The target is single-stranded DNA-binding protein from Pseudomonadota, which coats and protects exposed single DNA strands. The site lies mostly on beta strands, where charged side chains mingle with aromatic and aliphatic ones.

Target sequence: MNSNRVTLIGKLLDDPKVRTIELRGGSSDIVSLWLEVRNGERVDRFTVEIYCPAQQEAAKAMRQGVRAEVTGALRHDRWKDKTTSKWIGKVFVAIDPAEGKIKSLGLADNL

Starting minibinder, 80 residues: HPYSKEEIREIVANAIESLEEEAEEEGEELSGEEARLVRARFRVGDITVPFEVRPRFLFRLLRLLGRVLDAPEETIKVDQ

Modelled complex:
């Protein structure tokens, strides 16, 4: 049995970014967030990508500084670095419509 | 972003090659009918570059270019 699920609560460091494919019959978006998660003194930053239109609308309403709860799966993209000819990888959190979710928790309570 | 048009063109081409190599490693079937290419344009900032790609890679290509360039907006527009 395989499992791939993660839940993160953190703060958006940037406004959401939008990438678009335009086809003759319509368009599709990818919305991404740059999420900072703190655990004691440790600070980690993750890319979160949202593909479902309904969840994208929730994400697009957020702004830098807003806290968010995201549930999704880890994915791993690879590409070749043109200069070195070596594969580079990046892990990100993908929010799929069937199993993922995103929720705004309001502005960060940072005193 | 810091990239010139020529650098963007090369990044797009390299991303497509990476996707094709990854697909071969994963054993995806590329039959004769799957060899058809579509023409498209990739836009980032004020730069637009044309490219050709198998349609099955369009979504994965946009994701990968987003990883590499990390620009506020990126668009692929498929030509006829």
């Amino acid at each position: 049995m395989n499992s791939n699920r993660v839940t993160l609560i953190g703060k958006l460091l940037d406004d959401p970014k939008v990438r678009t494919i335009e086809l003759r019959g319509g368009s599709s978006d990818i919305v991404s967030l740059w999420l900072e998660v703190r655990n004691g003194e440790r600070v980690d930053r993750f890319t979160v990508e949202i593909y479902c239109p309904a969840q994208q609308e929730a994400a697009k309403a957020m702004r830098q500084g807003v806290r968010a709860e995201v549930t999704g799966a880890l994915r791993h993209d690879r590409w070749k670095d043109k200069t070195t000819s070596k594969w580079i990888g990046k892990v990100f959190v993908a929010i799929d419509p069937a199993e993922g979710k995103i929720k705004s928790l309001g502005l960060a309570d940072n005193l | 972003h810091p990239y010139s048009k020529e650098e963007i063109r090369e990044i797009v081409a390299n991303a497509i090659e990476s996707l094709e190599e990854e697909a071969e490693e994963e054993g995806e079937e590329l039959s004769g009918e799957e060899a058809r290419l579509v023409r498209a344009r990739f836009r980032v900032g004020d730069i637009t570059v044309p490219f050709e790609v198998r349609p099955r890679f369009l979504f994965r290509l946009l994701r990968l270019l987003g990883r590499v360039l990390d620009a506020p907006e990126e668009t692929i527009k498929v030509d006829q």

Every structure and outcome here reflects a computer model's view of the interface, and none is a laboratory measurement.

The first round makes E74I in binder strand 3, where Glu74 forms a salt bridge with target Arg19 and pairs backbones with Thr20. Is the binder predicted to become less sticky? No, it is predicted to be stickier, and this variant becomes the incumbent, the design that further mutations build on. Ile74 rests against target Arg19 and pairs with both Val18 and Thr20. Isoleucine favors strands, so better pairing may outweigh the lost salt bridge.

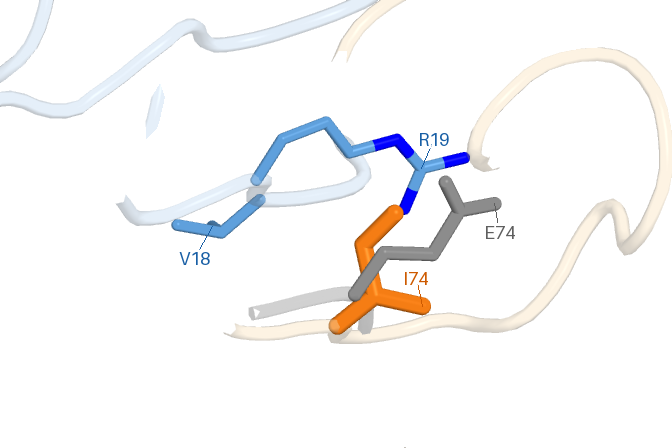
E74I beside target Val18 and Arg19, with the old side chain gray, the new one orange and target residues blue. The close-ups each come from a single predicted structure, whose polar contacts are dashed; some don't hold up in repeat predictions, and the text doesn't count them.

Leu62, in binder helix 2, touches target Arg19, Thr20, Ile21 and Ile30, while the binder's terminal Gln80 meets target Arg24. What would you anticipate from L62I+Q80F? Essentially no change in predicted binding, so the incumbent stays. Ile62 loses target Ile30 and Phe80 adds Leu23, changes that may cancel or simply matter little.

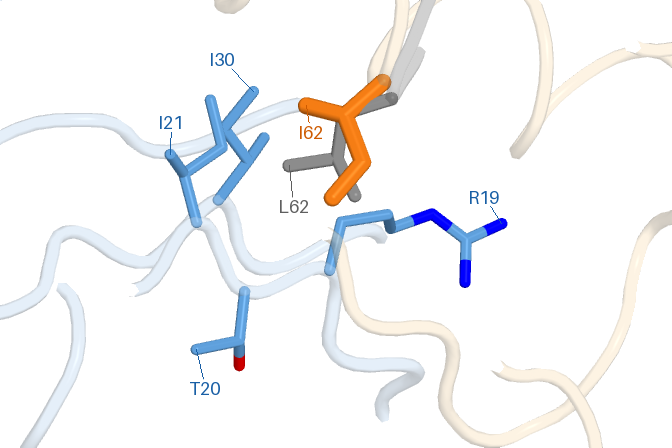
L62I with target Arg19, Thr20, Ile21 and Ile30.

Binder Glu21, in helix 1, contacts target Lys80 and Trp87. The backbone of Gly66, in helix 2, hydrogen-bonds to target Arg19, which Ile74 also touches. Is E21Y+G66W+I74Y modelled as a worse binder than the incumbent? Yes, far worse. The binder cannot be placed reliably, so there are no contacts to explain the result or single out a mutation.

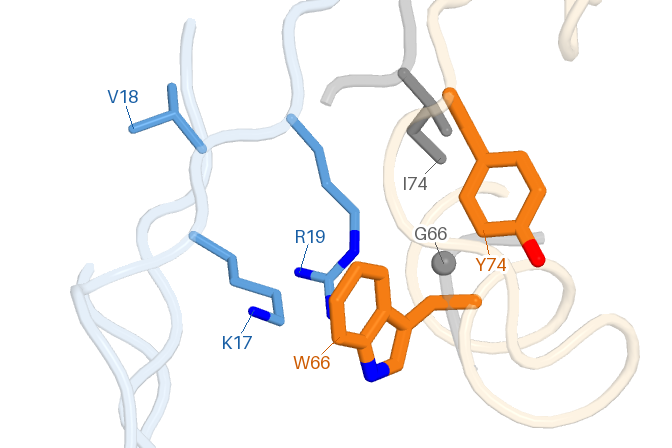
G66W and I74Y near target Lys17, Val18 and Arg19.

G66D changes only the glycine that bonds to target Arg19. True or false: this variant is predicted to outperform the incumbent. False, it falls far short. Asp66 gains a salt bridge to target Arg19 but sits near the negative Glu49, and binder Pro72 loses its backbone bond to target Val18. Repulsion, or crowding where there was no side chain, probably costs more than the bridge returns.

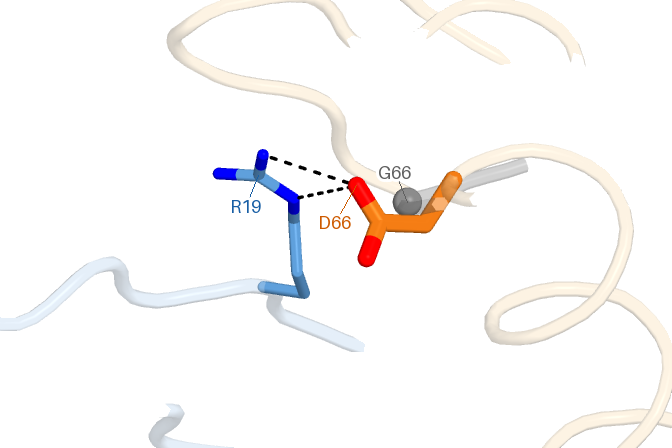
G66D next to target Arg19.

Binder Arg63, in helix 2, bridges to target Asp77 and touches Ile30 and Phe92, while Ile74 pairs with the target strand. Does R63P+I74T weaken predicted binding? Yes, greatly. Pro63 touches target Ile30 and Glu49 but makes no salt bridge, and Thr74 loses the bond to target Val18. Proline may also distort the helix, though the two effects cannot be separated.

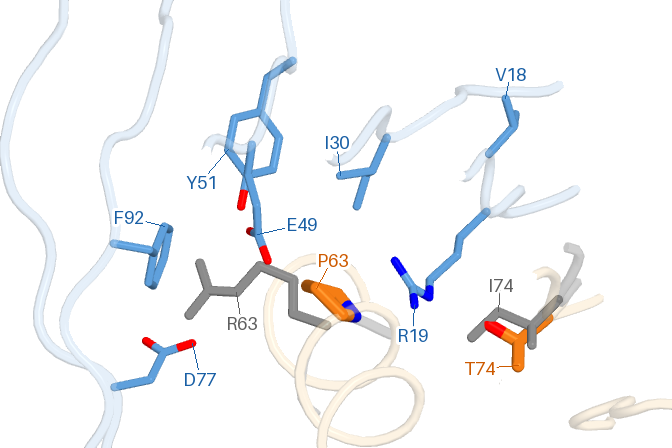
R63P and I74T with target residues including Val18, Ile30, Glu49 and Asp77.

Binder Ala71, in a loop, bonds through its backbone to target Arg19, and Lys77 in strand 3 lies against target Glu22. What does A71P+K77Y do to computed affinity? Nothing meaningful, and the incumbent stands. Both new residues keep the old contacts, suggesting some tolerance at these positions.

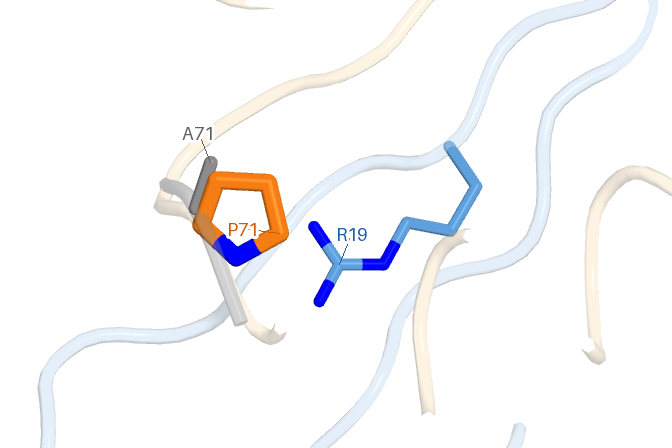
A71P beside target Arg19.

P72D replaces a binder loop proline whose backbone bonds to target Val18 and Arg19. Does the modelled binder become less sticky? Yes, it does. Asp72 keeps only the Val18 bond. Proline's rigidity may help hold the loop in shape as it enters strand 3.

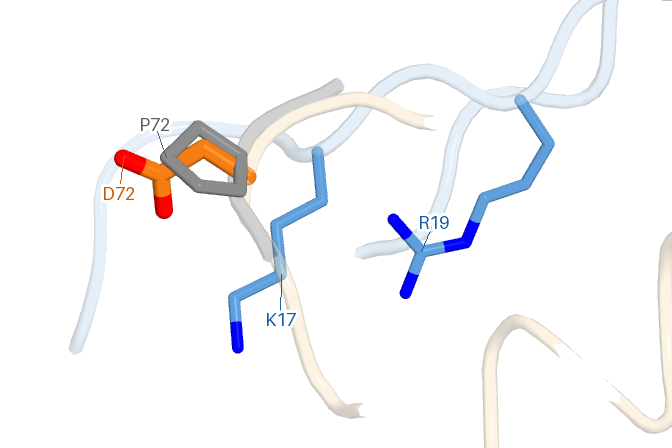
P72D near target Lys17 and Arg19.

In the binder's loops, Asp46 has no lasting target contact and Asp70 forms a salt bridge with target Lys17. What would you expect from D46N+D70G? A large decline in predicted binding. Neither new residue holds onto the target, and binder Gly66 loses its bond to target Arg19. A missing charge pair and a looser loop are plausible causes, but neither mutation is tested alone.

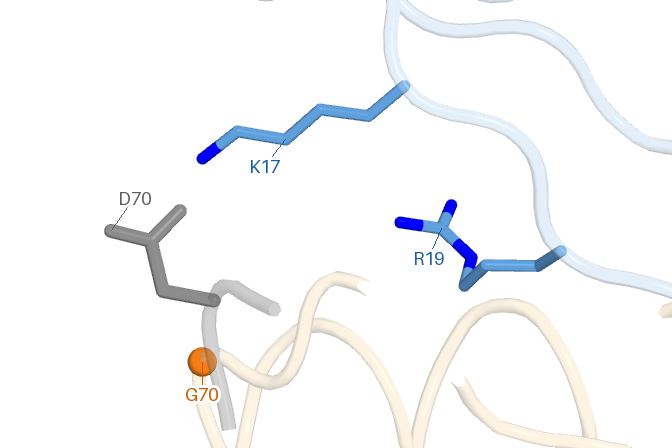
D70G near target Lys17 and Arg19.

Binder Arg67, in helix 2, bridges to target Glu49 and Asp77 and touches Phe92, but lies near the target's positive Lys90. Binder Lys77 meets target Glu22. Is the design a worse binder after R67W+K77Y? No, it is predicted to bind better, and both mutations join the incumbent. Trp67 hydrogen-bonds to target Glu49 and nestles among Asp77, Trp79, Lys90 and Phe92, while Tyr77 keeps the old contact. The large ring may fill this partly aromatic patch while relieving repulsion, although the gain belongs to the pair.

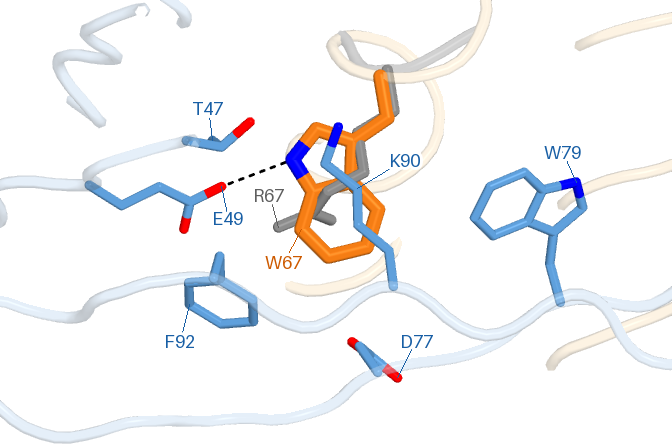
R67W among target Thr47, Glu49, Asp77, Trp79, Lys90 and Phe92.

S31E alters a binder loop residue with no persistent target contact. True or false: this variant would beat the incumbent in predicted binding. False, the two tie, and the mutation is set aside. Glu31 finds no partner on the target either.

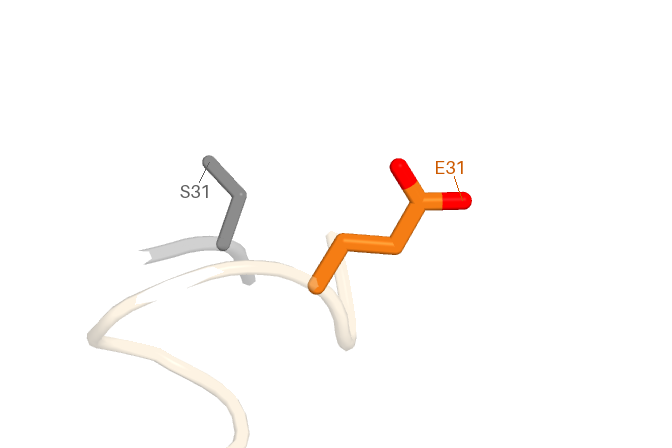
S31E, with no target residue close enough to draw.

The next round combines S31E+F42L+A71Q. Binder Ser31 and Phe42, the latter in strand 1, make no regular target contact, and Ala71 now only grazes target Lys17. Does the combination weaken predicted binding? No, it strengthens it, and all three are carried forward. The Gln71 backbone bonds to target Arg19, and binder Trp67 adds packing against target Glu49. Glu31 and Leu42 stay off the interface. Since S31E alone is neutral, a subtle adjustment of loop or fold by the other two seems likelier.

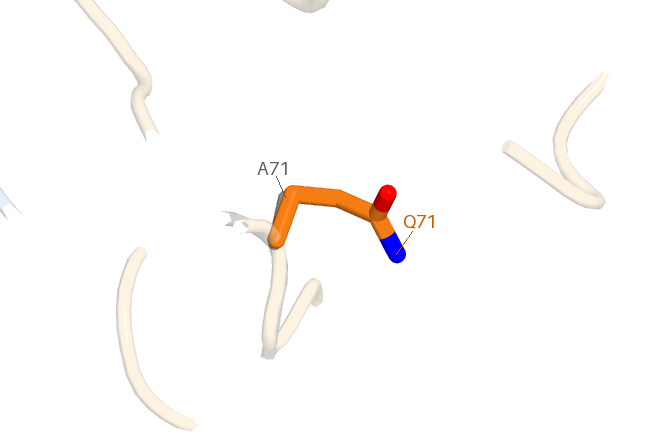
A71Q, with no target residue near enough to show.

Binder Gln71 bonds to target Arg19, and Glu73 in strand 3 brushes target Val18 and Arg19. What does Q71D+E73D do to predicted affinity? It lowers it sharply. Asp71 hardly reaches Arg19, Asp73 has no stable contact, and binder Gly66 loses its Arg19 bond too. Local geometry appears to matter more than extra negative charge near this arginine.

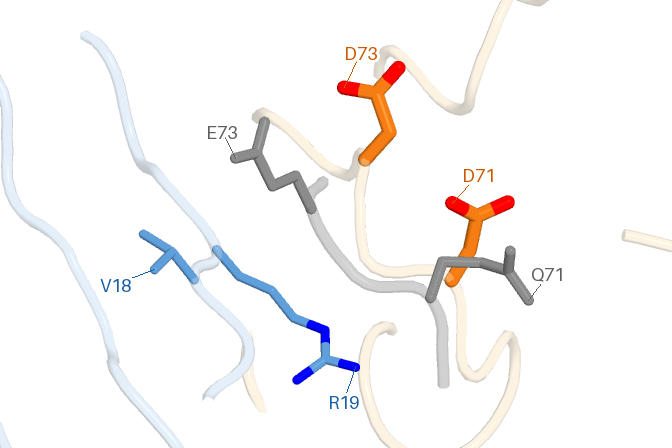
Q71D and E73D with target Val18 and Arg19.

Leu58, in binder helix 2, just skims target Ile21. With L58M, does the binder become less sticky? No, it is predicted to be about equally sticky, so the incumbent remains. Met58 settles against Ile21, but one greasy side chain seems to serve as well as the other.

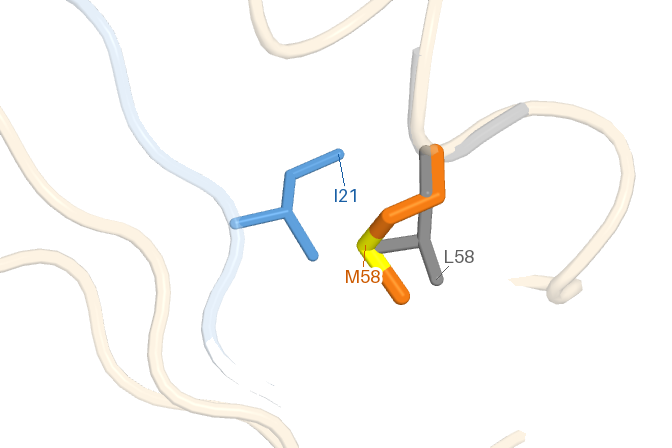
L58M beside target Ile21.

Ser18, in binder helix 1, touches target Trp79, Lys80 and Trp87 and hydrogen-bonds to the Lys80 backbone. Binder Gly66 bonds to target Arg19. If you tried S18L+G66S, what would you anticipate? A steep decline in modelled binding. Leu18 still meets both tryptophans and Ser66 touches Arg19, but both hydrogen bonds vanish, and binder Glu21 lets go of target Lys80 and Trp87. Either larger side chain may be disturbing a close fit.

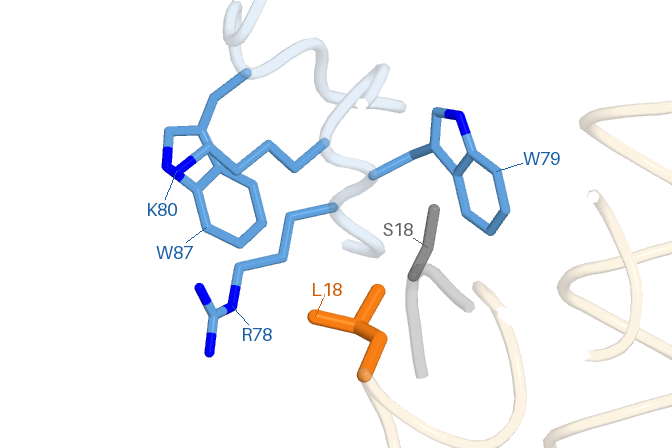
S18L with target Arg78, Trp79, Lys80 and Trp87.

W67Y shrinks the binder ring that contacts target Glu49, Asp77, Trp79, Lys90 and Phe92. Is this a worse binder than the incumbent? Yes, it is predicted to bind worse. Tyr67 retains only target Trp79 and Lys90, suggesting that the patch needs tryptophan's broader surface.

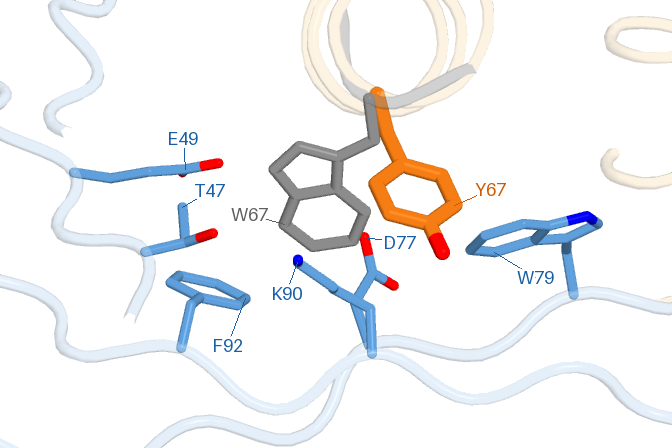
W67Y among target Thr47, Glu49, Asp77, Trp79, Lys90 and Phe92.

The binder's own Glu22, in helix 1, forms a salt bridge with target Arg78 and touches Trp87. True or false: E22A is predicted to outperform the incumbent. False, it underperforms. Ala22 touches target Trp79 and Trp87 but cannot pair with Arg78, and binder Glu21 loses its bridge to target Lys80. These charge pairs probably help position the helix.

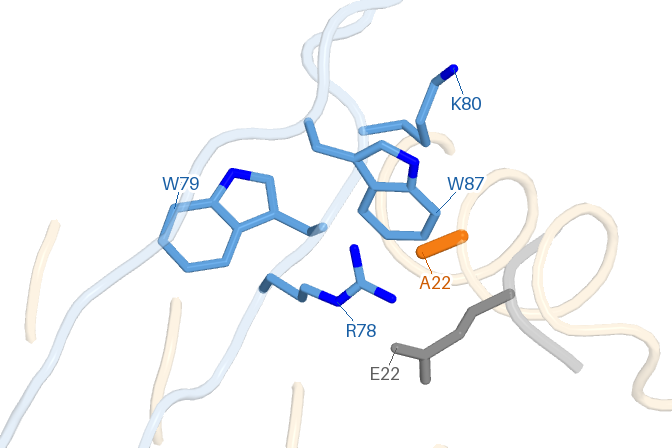
E22A with target Arg78, Trp79, Lys80 and Trp87.

E73D now comes alone, shortening a binder residue in only faint contact with target Val18 and Arg19. Does it weaken computed binding? Yes, it does. Asp73 still brushes Val18, and the contacts explain little, though aspartate's poor fit to strands may contribute. The steeper fall with Q71D+E73D suggests that Q71D adds harm in that pair.

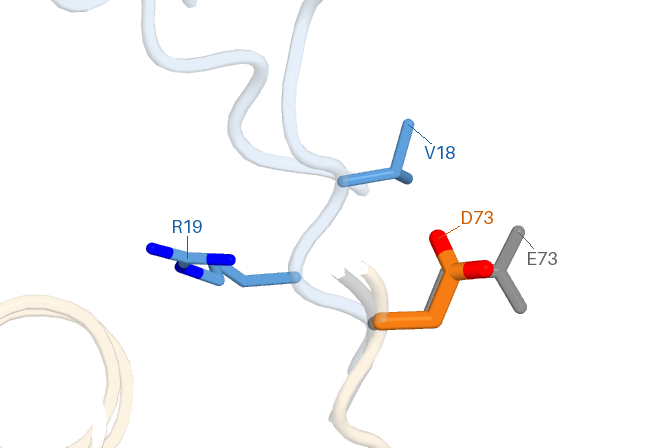
E73D near target Val18 and Arg19.

Binder Glu25, in helix 1, grazes target Trp87, and Asp70 bridges to target Lys17. Val78 in strand 3 pairs backbones with target Glu22 and touches Leu23. What does E25P+D70E+V78L do to expected affinity? It lowers it greatly. Pro25 has no lasting contact, Glu70 loses the bridge, and Leu78 keeps the packing without the backbone bond. Either lost bond, or a helix strained by proline, could contribute.

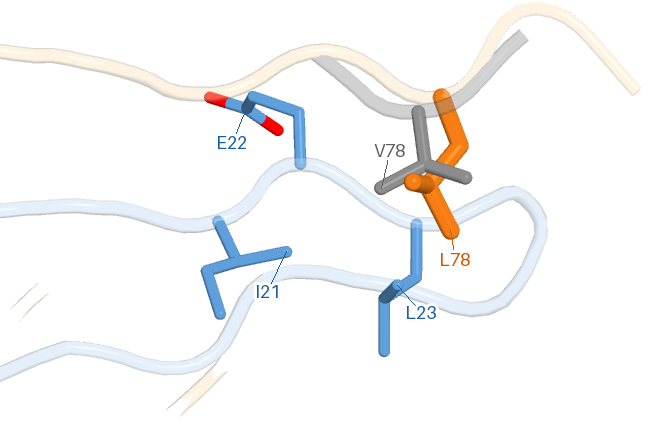
V78L beside target Ile21, Glu22 and Leu23.

Along binder helix 2, Phe59 touches target Ile30 and Tyr51, Leu62 covers target Arg19 to Ile21 plus Ile30, and Trp67 fills its patch. With F59Y+L62V+W67Y, is the binder predicted to be less sticky? Yes, it is. Tyr59 keeps the same partners, but Val62 loses target Thr20 and Ile30, and Tyr67 loses target Phe92 despite hydrogen-bonding to Glu49 and Asp77. Reduced packing is a likely reason, in line with W67Y alone.

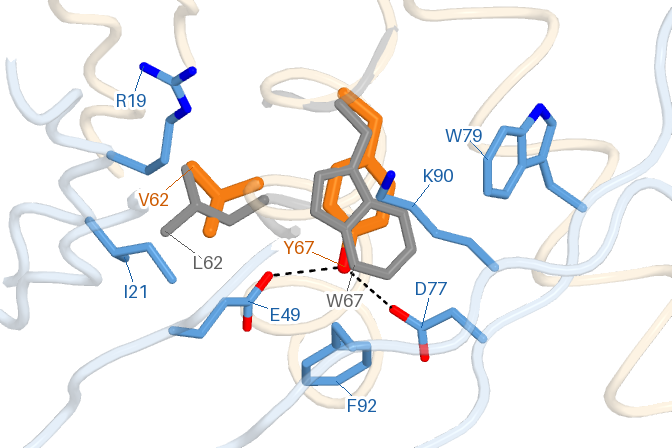
W67Y and L62V with target residues including Arg19, Ile21, Glu49, Asp77 and Phe92.

The best design overall carries S31E+F42L+R67W+A71Q+E74I+K77Y. It is predicted to bind far better than the starting design, with a confidently modelled interface.

Final sequence: HPYSKEEIREIVANAIESLEEEAEEEGEELEGEEARLVRARLRVGDITVPFEVRPRFLFRLLRLLGWVLDQPEITIYVDQ

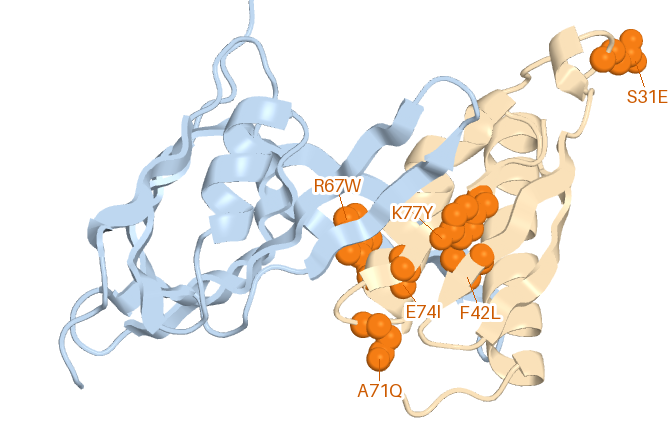
The final complex, with the target pale blue, the binder pale orange and side chains that differ from the start as orange spheres.

The predictions favor a binder that grips this target with a strand and two helices. Binder residues 72, 74, 76 and 78 pair backbones with target Val18, Thr20 and Glu22. Here the preference is for a strand-forming, nonpolar isoleucine at 74, and for proline at 72 and glutamate at 73 over aspartate at either. The preceding loop fares best with Asp70 facing target Lys17.

On binder helix 2, the predictions favor a broad tryptophan ring at 67 against target Glu49, Trp79, Lys90 and Phe92, and glycine at 66 beside target Arg19. The best design also keeps hydrophobic residues at 59 and 62 over target Ile30, and arginine at 63 opposite target Asp77. Its helix 1 offers a small hydrogen-bonding serine at 18, with glutamates at 21 and 22 for target Lys80 and Arg78.

The clearest things to avoid, each predicted to weaken binding alone, are aspartate at binder position 66, 72 or 73, the smaller tyrosine ring at 67, and alanine at 22. Prolines in the contacting helices, bulk at 18, other side chains at 66 and replacements for Asp70 are also suspect, though they appear only in combinations.